The target was a LAGLIDADG domain-containing homing endonuclease protein from Carteria.

Target sequence: MKDLQEKDLIYLAGFIDADGSIFAQLISNNDYKFNYQIRVTVQITQLTKRKLFLTHIRDLIGVGTIRDRKNVSDYVLVEPRFVYKLLTQLQPFLRLKKKQANLVLKIIEQLPSSKDSQPEFLKLCKQVDQIAALNDSKKRKHTTSSVVMSLGHELPEKVSKEVNVPVETSDLIEIEEDPSSI

Starting binder, a 64-residue minibinder: NVSDEDFIEFLEKLRKMLSPDQYDRAYDKFYNEDFAAAVGGNITKEQLEKFFEIAKQIKKESDQ

Here is the predicted structure of the unmutated complex.
């Protein structure tokens, strides 16, 4: 991934503030110690007819992918190490999404320490909830409450009856930000 | 140790081999095995070899 010049950082920050998304998700996966993975994403959406612009963005940053949906295309960056390097450079120039960027940076810094610590992992889950609130995300499949219920906070004498909440692996991006996301 | 540029090149090769869903699952498994490497720590060649084996297994299972 490239170290970007200030002019390019100002350009990208303005563009991400306007047409980008900085978000995190809780992905159900029982292979993880606390039944969930935290995934972070930086995304820029454009009409597919302007897809070459997204290719320019990817080449400028030096990492990430472009994926197509019906009439739109997305630049997507999901690897935490590169999300961290990008947002660290962008954060001083972001205006509308600066809080989301700061929370994602903090989540990534704390991911290693959360691997074996339930209190630390739940702290990060609450930060994922905060990012969703800043993005006005209304239809979240998994929240901090989902994680708490999955960890079995139930009475000792019997198995609690499951609340009718789907706890399954699903798409990486929930529909609330884009009806054709994924 | 593997440089970030070598790691990016490796990831691009995986993305050519795998669908977006397959890539995400492969990276998620790598992530679960080594949080430090996945989030910004040092990456060894041994870790990349393990990552590649994960990717091959996912490709094989999904293409059946």
């Amino acid at each position: 991934m490239k170290d970007l010049q200030e002019k390019d950082l100002i350009y990208l920050a303005g563009f991400i503030d306007a047409d980008g998304s900085i978000f995190a998700q809780l992905i159900s996966n029982n292979d993880y110690k606390f039944n969930y993975q935290i995934r972070v994403t930086v995304q820029i959406t454009q009409l597919t007819k302007r897809k070459l612009f997204l290719t320019h963005i990817r080449d400028l940053i030096g990492v990430g992918t472009i994926r197509d949906r019906k009439n739109v295309s997305d630049y997507v960056l999901v690897e935490p190490r590169f999300v961290y390097k990008l947002l660290t450079q962008l954060q001083p120039f972001l205006r509308l999404k600066k809080k989301q960027a700061n929370l994602v940076l903090k989540i990534i810094e704390q991911l290693p320490s959360s691997k074996d610590s339930q209190p630390e992992f739940l702290k990060l889950c609450k930060q994922v909830d905060q990012i969703a609130a800043l993005n006005d995300s209304k239809k979240r499949k998994h929240t901090t409450s989902s994680v708490v219920m999955s960890l079995g906070h139930e009475l000792p004498e019997k198995v609690s009856k499951e609340v009718n909440v789907p706890v399954e692996t699903s798409d990486l991006i929930e529909i609330e930000e884009d009806p054709s996301s994924i | 140790n593997v440089s970030d540029e070598d790691f990016i090149e490796f990831l691009e090769k995986l993305r050519k081999m795998l669908s977006p869903d397959q890539y995400d699952r492969a990276y998620d498994k790598f992530y679960n095995e080594d949080f430090a490497a996945a989030v910004g720590g040092n990456i060894t060649k041994e870790q990349l070899e393990k990552f590649f084996e994960i990717a091959k297994q996912i490709k094989k299972e999904s293409d059946q």

All structures were predicted, and every binding outcome was computed from their interfaces rather than measured.

The first trial introduced E33->I and G40->F into the binder, and the result was expected to be a stronger binder than the start. In helix 3, G40 had only grazed target R81, whereas the phenylalanine reached target Y84, I108 and E109. Position 33, in helix 2, remained at the fringe of target K115. Burying an aromatic ring against a largely nonpolar patch was the likelier source of the gain, although neither mutation was tested alone. Both were kept, making this variant the current lead.

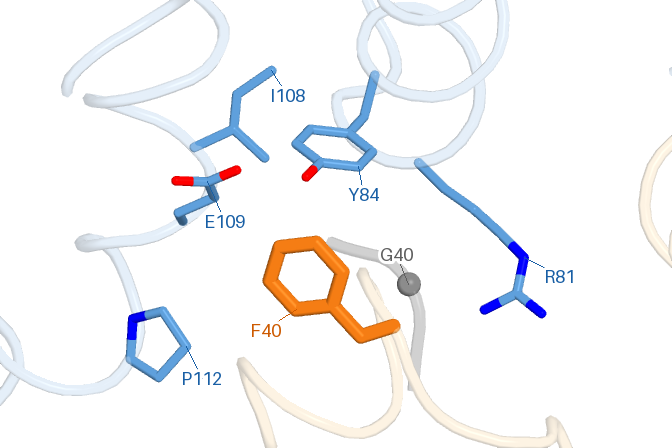
G40->F beside target R81, Y84, I108, E109 and P112, with the old side chain in gray, the new one in orange and target residues in blue. Dashes in these pictures mark polar contacts in a single prediction; the description keeps to bonds found in a majority of the models.

With N32->Q and F40->G, the second trial was predicted to bind more weakly than the current lead. In helix 2, the longer glutamine still lay against target Y32 but lost the asparagine's hydrogen bond to the backbone of target D31. Restoring glycine gave up the contacts with target Y84, I108 and E109. Either loss could have contributed, and both mutations were discarded.

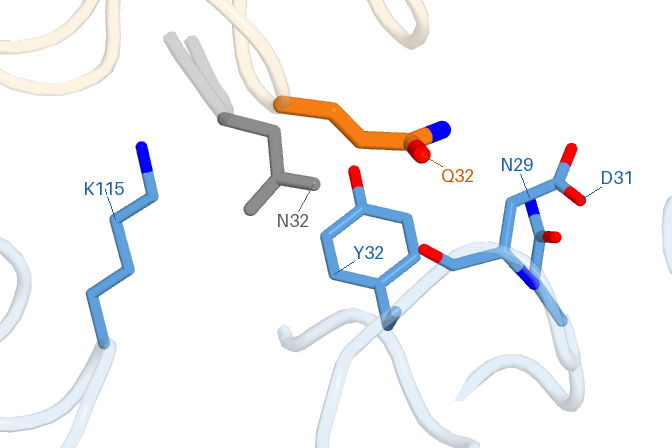
N32->Q with target N29, D31, Y32 and K115.

The third trial, F7->V with I43->L, was expected to be a much weaker binder. F7, in helix 1, had rested against both target R81 and F82, but the smaller valine reached only F82. In the loop after helix 3, leucine hardly met target R81, which isoleucine had pressed against. Both mutations thus withdrew nonpolar surface from the same arginine, whose long side chain probably benefited from that cover.

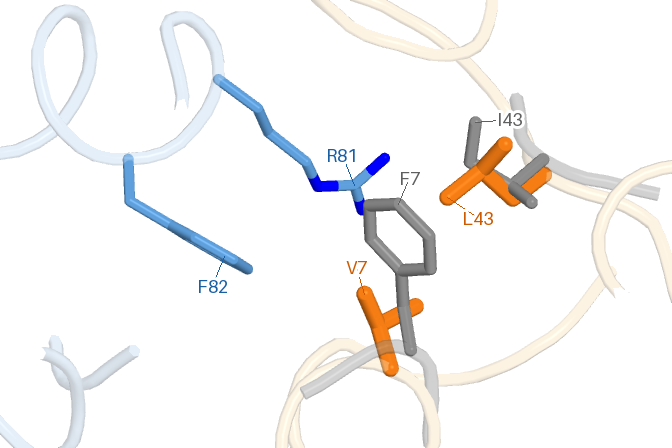
F7->V and I43->L with target R81 and F82.

Much weaker binding was predicted for the fourth trial, which combined L11->E, F35->M and V39->A. In helix 3, F35 had sat on target L111 and P112, with V39 near target P80, R81 and I108. L11, in helix 1, had brushed target E79 and F82. The variant could not be placed reliably on the target, so its contacts were unknown. Putting an acid near target E79 while trimming the nonpolar face of helix 3 was a plausible cause.

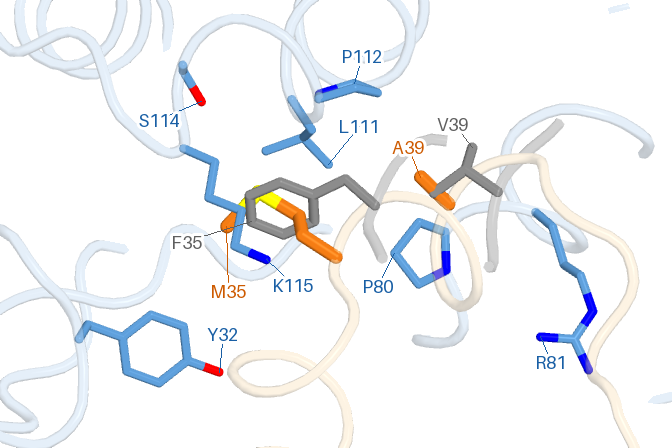
F35->M and V39->A with target Y32, P80, R81, L111, P112, S114 and K115.

The fifth trial brought together F7->V, A38->L and V39->A, and it too was predicted to bind far more weakly. Valine again lost the contact that F7 had made with target R81. In helix 3, L38 formed a hydrogen bond to that arginine, but between backbones, so the larger side chain had no direct part in it. A39 fell short of target I108, and binder Y31 lost its contact with target P80. Thinner nonpolar packing may have outweighed the added bond.

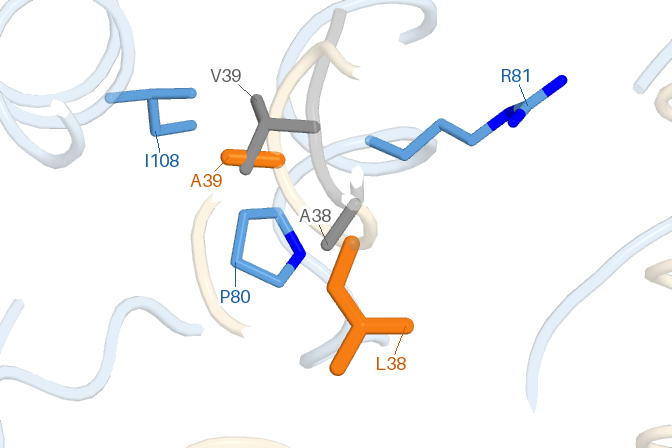
V39->A and A38->L with target P80, R81 and I108.

Y23->Q, K29->R and F35->W made the sixth trial a much weaker binder in the prediction. The tryptophan kept the phenylalanine's contacts, added target P80 and I108, and donated a hydrogen bond to the I108 backbone. In helix 2, however, Q23 lost the tyrosine's hydrogen bond to target E79, and R29 did not reproduce the lysine's salt bridge with target D31. Binder R15 also lost its salt bridge with target E79. The extra aromatic surface apparently could not make up for these polar losses.

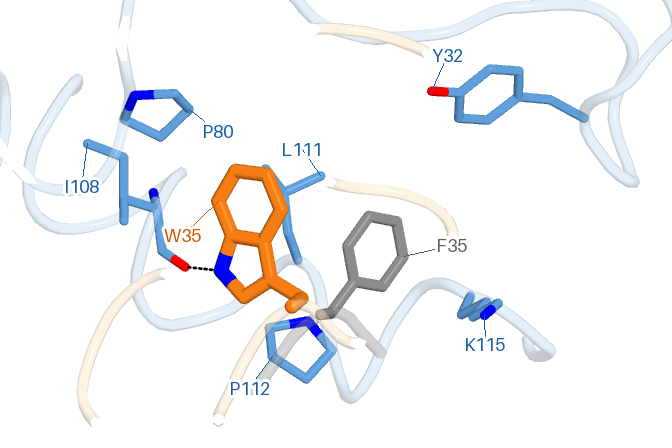
F35->W with target Y32, P80, I108, L111, P112 and K115.

The seventh trial, D4->H and G41->A, was expected to bind far more weakly. In helix 1, D4 had formed salt bridges with target R81 and K85, while the backbone of loop residue G41 had hydrogen-bonded to target R81. No dependable model of the complex emerged. Histidine removed the negative charge that suited this basic patch, and alanine may have restricted a loop conformation open to glycine.

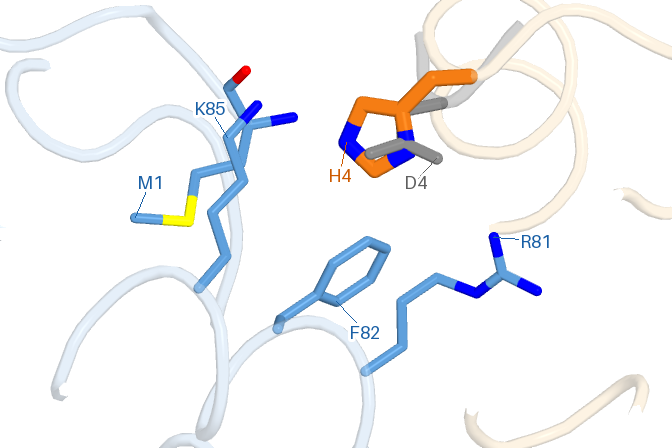
D4->H with target M1, R81, F82 and K85.

The pairing of D4->F with I43->W in the eighth trial likewise gave a far weaker predicted binder. Its position on the target was uncertain. Phenylalanine could not replace the aspartate's salt bridges, and tryptophan may have been too bulky for the place where I43 had met target R81.

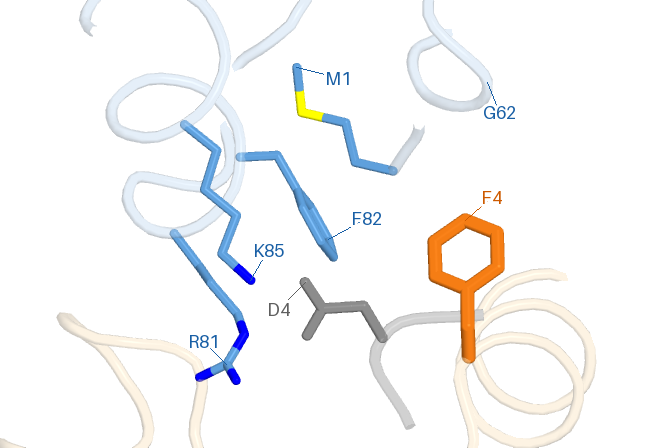
D4->F, with the variant laid onto the earlier design's pose, beside target M1, G62, R81, F82 and K85.

The ninth trial, comprising N32->Y, A36->T and L48->M, was predicted to bind much more tightly than the current lead. The new tyrosine lay against both target Y32 and K115, and hydrogen-bonded to the backbone of target K33 where asparagine had used that of D31. T36, in helix 3, only skimmed target P112, and position 48, in helix 4, made no lasting contact before or after. Elsewhere, binder P20 and D24 settled against target R67 and R39, respectively. A ring offering both broad packing and a hydroxyl seemed the best explanation, although it was not isolated. All three mutations were carried forward in what became the current lead.

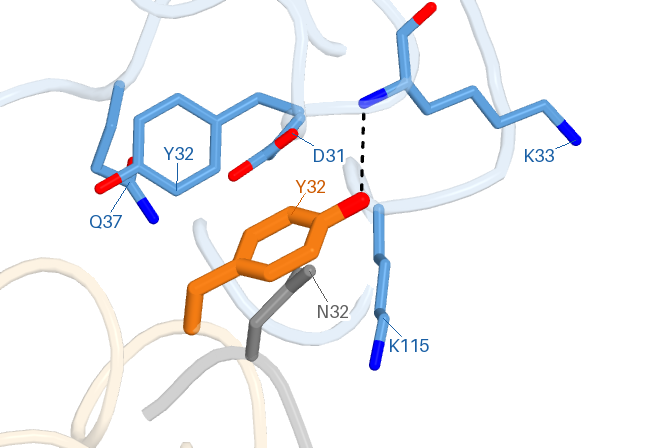
N32->Y with target D31, Y32, K33, Q37 and K115.

In the tenth trial, E12->D and Y27->W were expected to produce a much weaker binder than this new lead. Shortening position 12, in helix 1, removed only a marginal contact with target G64. In helix 2, tryptophan met target E79 and P80 just as tyrosine had, so the direct contacts did not explain the size of the decline. The larger ring may have shifted the helix, since binder P20 and D24 lost their packing against target R67 and R39.

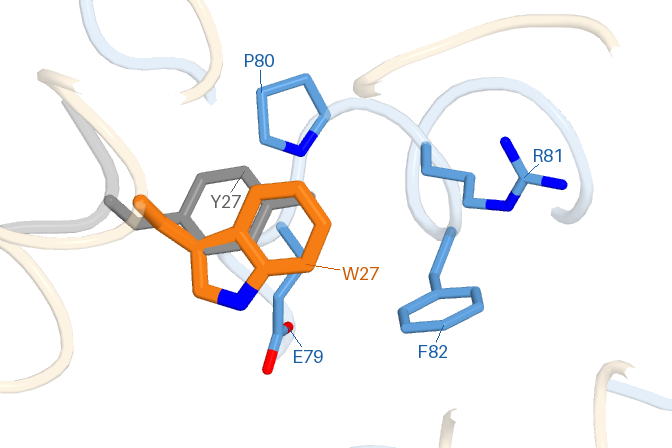
Y27->W with target E79, P80, R81 and F82.

The eleventh trial combined E12->D, R25->K and Y27->W, and was also predicted to bind far more weakly than the current lead. K25, in helix 2, lost the arginine's faint contacts with target Y32 and R39. W27 kept the tyrosine's partners, but binder Y23, D24 and V39 lost packing with target E79, R39 and P80, respectively. Adding the lysine therefore did not rescue the other two mutations.

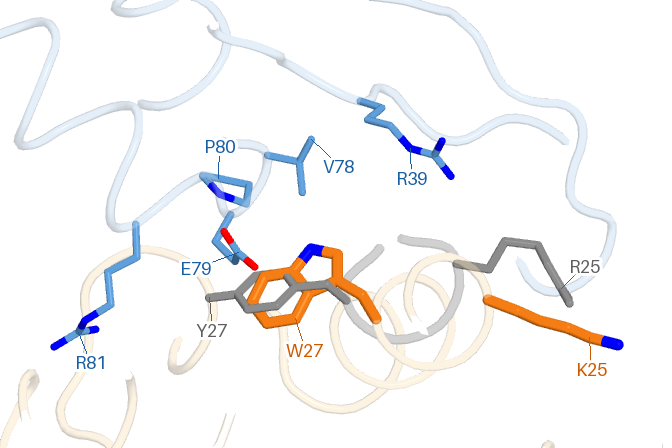
Y27->W and R25->K with target R39, V78, E79, P80 and R81.

A much weaker binder was expected from the twelfth trial, with Y31->Q, F40->G and I43->V. Y31, in helix 2, had spanned target P80 and L111, whereas glutamine reached only P80. Glycine abandoned target Y84 and E109, while V43 maintained the contact with target R81. Binder D24 also lost its salt bridge with target R39. Removing two aromatic rings probably left too much of the target's nonpolar surface uncovered.

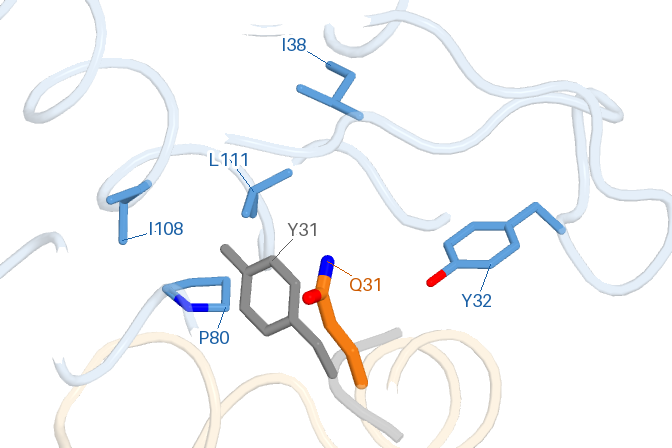
Y31->Q with target Y32, I38, P80, I108 and L111.

The thirteenth trial made the mutations D24->E, K29->N and Y31->F, all in helix 2, and predicted binding became far weaker. D24 had formed salt bridges with target R39 and R67, K29 had paired with target D31, and Y31 had covered target P80 and L111. With no trustworthy placement of the variant, the cause remained open. Glutamate kept the charge but changed its reach, asparagine removed a charge, and phenylalanine removed a hydroxyl.

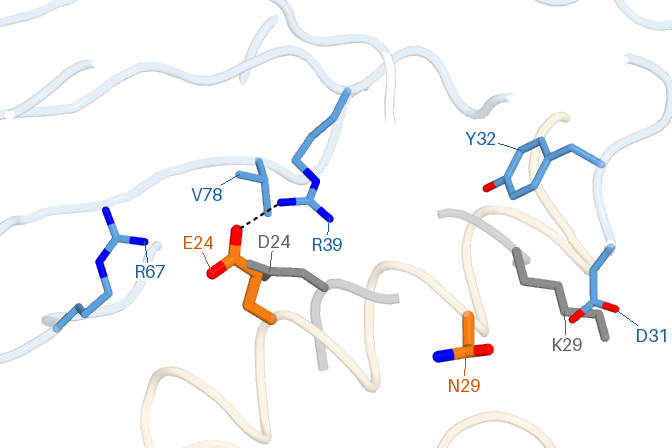
D24->E and K29->N with target D31, Y32, R39, R67 and V78.

The fourteenth trial, D4->W, I8->W and F35->L, was predicted to bind much more weakly. W4 exchanged the salt bridges with target R81 and K85 for packing against target M1, K2 and V63. Further along helix 1, W8 kept the isoleucine's contacts with target V63 and F82 and spread onto G64, T65 and E79. L35 no longer reached target L111. As in the other variants lacking D4, the missing charge may have mattered, and broader contact did not compensate.

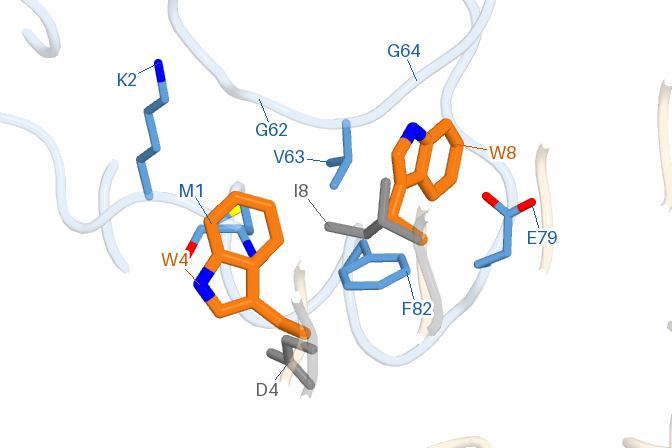
I8->W and D4->W with target M1, K2, G62, V63, G64, E79 and F82.

P20->E and Y32->D, in the fifteenth trial, were expected to make a far weaker binder. In helix 2, E20 replaced the proline's packing against target R67 with a salt bridge, but binder D24 lost its own bridge to that arginine, and binder D28 lost its bridge to target R39. D32 retained only a slight contact with target K115, giving up the tyrosine's packing and hydrogen bonds. A nearby lysine was seemingly not enough to make an acid a good substitute for the ring.

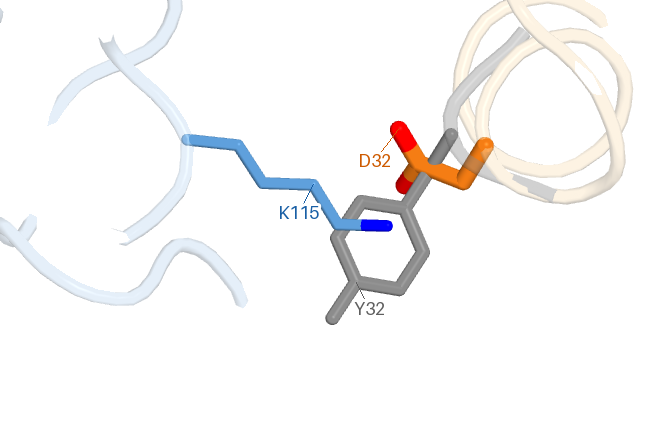
Y32->D, with the old binder laid onto the new pose, beside target K115.

For the sixteenth trial, E12->P, Y27->F and F40->M, the prediction was much weaker binding. The binder found no convincing position on the target. Proline may have disrupted helix 1, as it lacks the backbone NH that a helix uses for hydrogen bonding. The other mutations removed the hydroxyl from the ring beside target E79 and P80, and the whole ring beside target Y84 and E109.

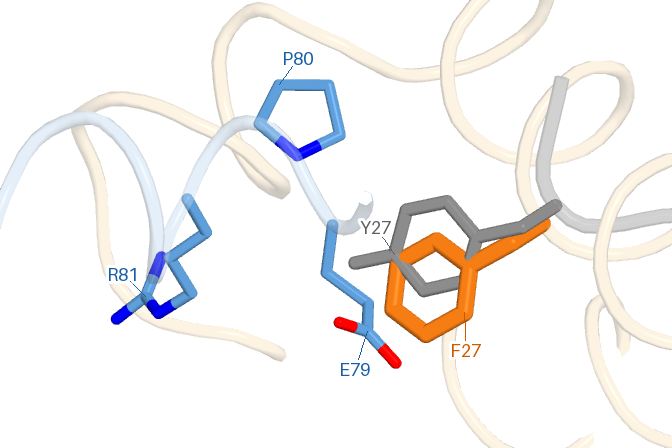
Y27->F with target E79, P80 and R81.

The seventeenth trial, F7->M, I8->F and R25->S, was expected to be a far weaker binder. F7 had lain against target R81 and F82, I8 against target V63 and F82, and R25 only at the margin of the site. The modelled complex was too uncertain to show new contacts. Both helix 1 positions stayed hydrophobic, suggesting that shape mattered there, although an effect of the serine could not be excluded.

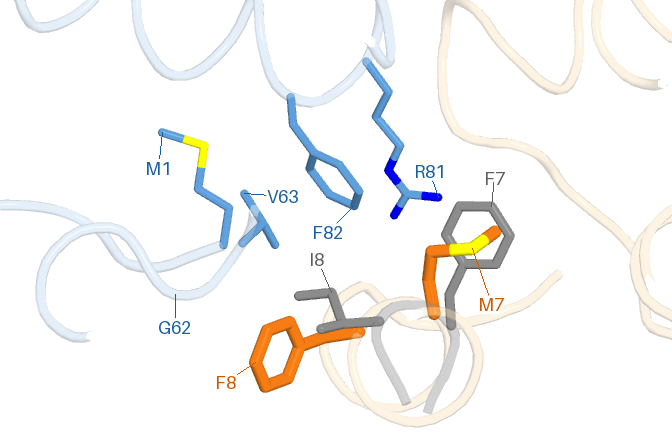
I8->F and F7->M with target M1, G62, V63, R81 and F82.

The best design overall came from the ninth trial and carried N32->Y, E33->I, A36->T, G40->F and L48->M. Its interface was modelled with confidence, and it was predicted to bind much more tightly than the start.

Final binder: NVSDEDFIEFLEKLRKMLSPDQYDRAYDKFYYIDFTAAVFGNITKEQMEKFFEIAKQIKKESDQ

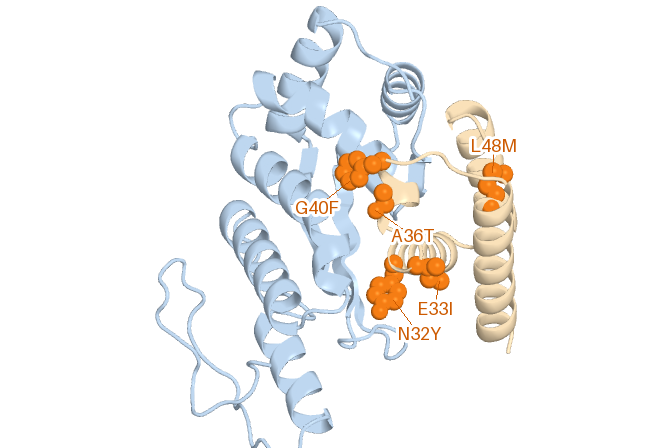
The whole final complex, with the target in pale blue, the binder in pale orange and side chains that differ from the start as orange spheres.

Taken together, the predictions favored a binder that laid aromatic rings across the target's exposed surface: Y27 on target E79 and P80, Y31 on target P80 and L111, F35 on target L111, P112 and K115, F40 on target Y84 and E109, and Y32 on target Y32 and K115. Binder F7, I8 and I43 supplied nonpolar cover around target V63, R81 and F82, and binder V39 met target P80, Y84 and I108.

Around this packing, the predictions favored complementary charges. Binder D4 faced target R81 and K85, binder D24 and D28 faced target R39, with D24 also reaching R67, and binder K29 faced target D31. Target E79 was met by binder R15 and the hydroxyl of binder Y23, while the backbone of binder G41 bonded to target R81.

Because mutations were always combined, the requirements of single positions remained inferences. The predictions nevertheless argued against removing these charges, shrinking the rings, placing proline within helix 1, or introducing tryptophan simply for its size, since added contact did not help when established polar pairs were lost.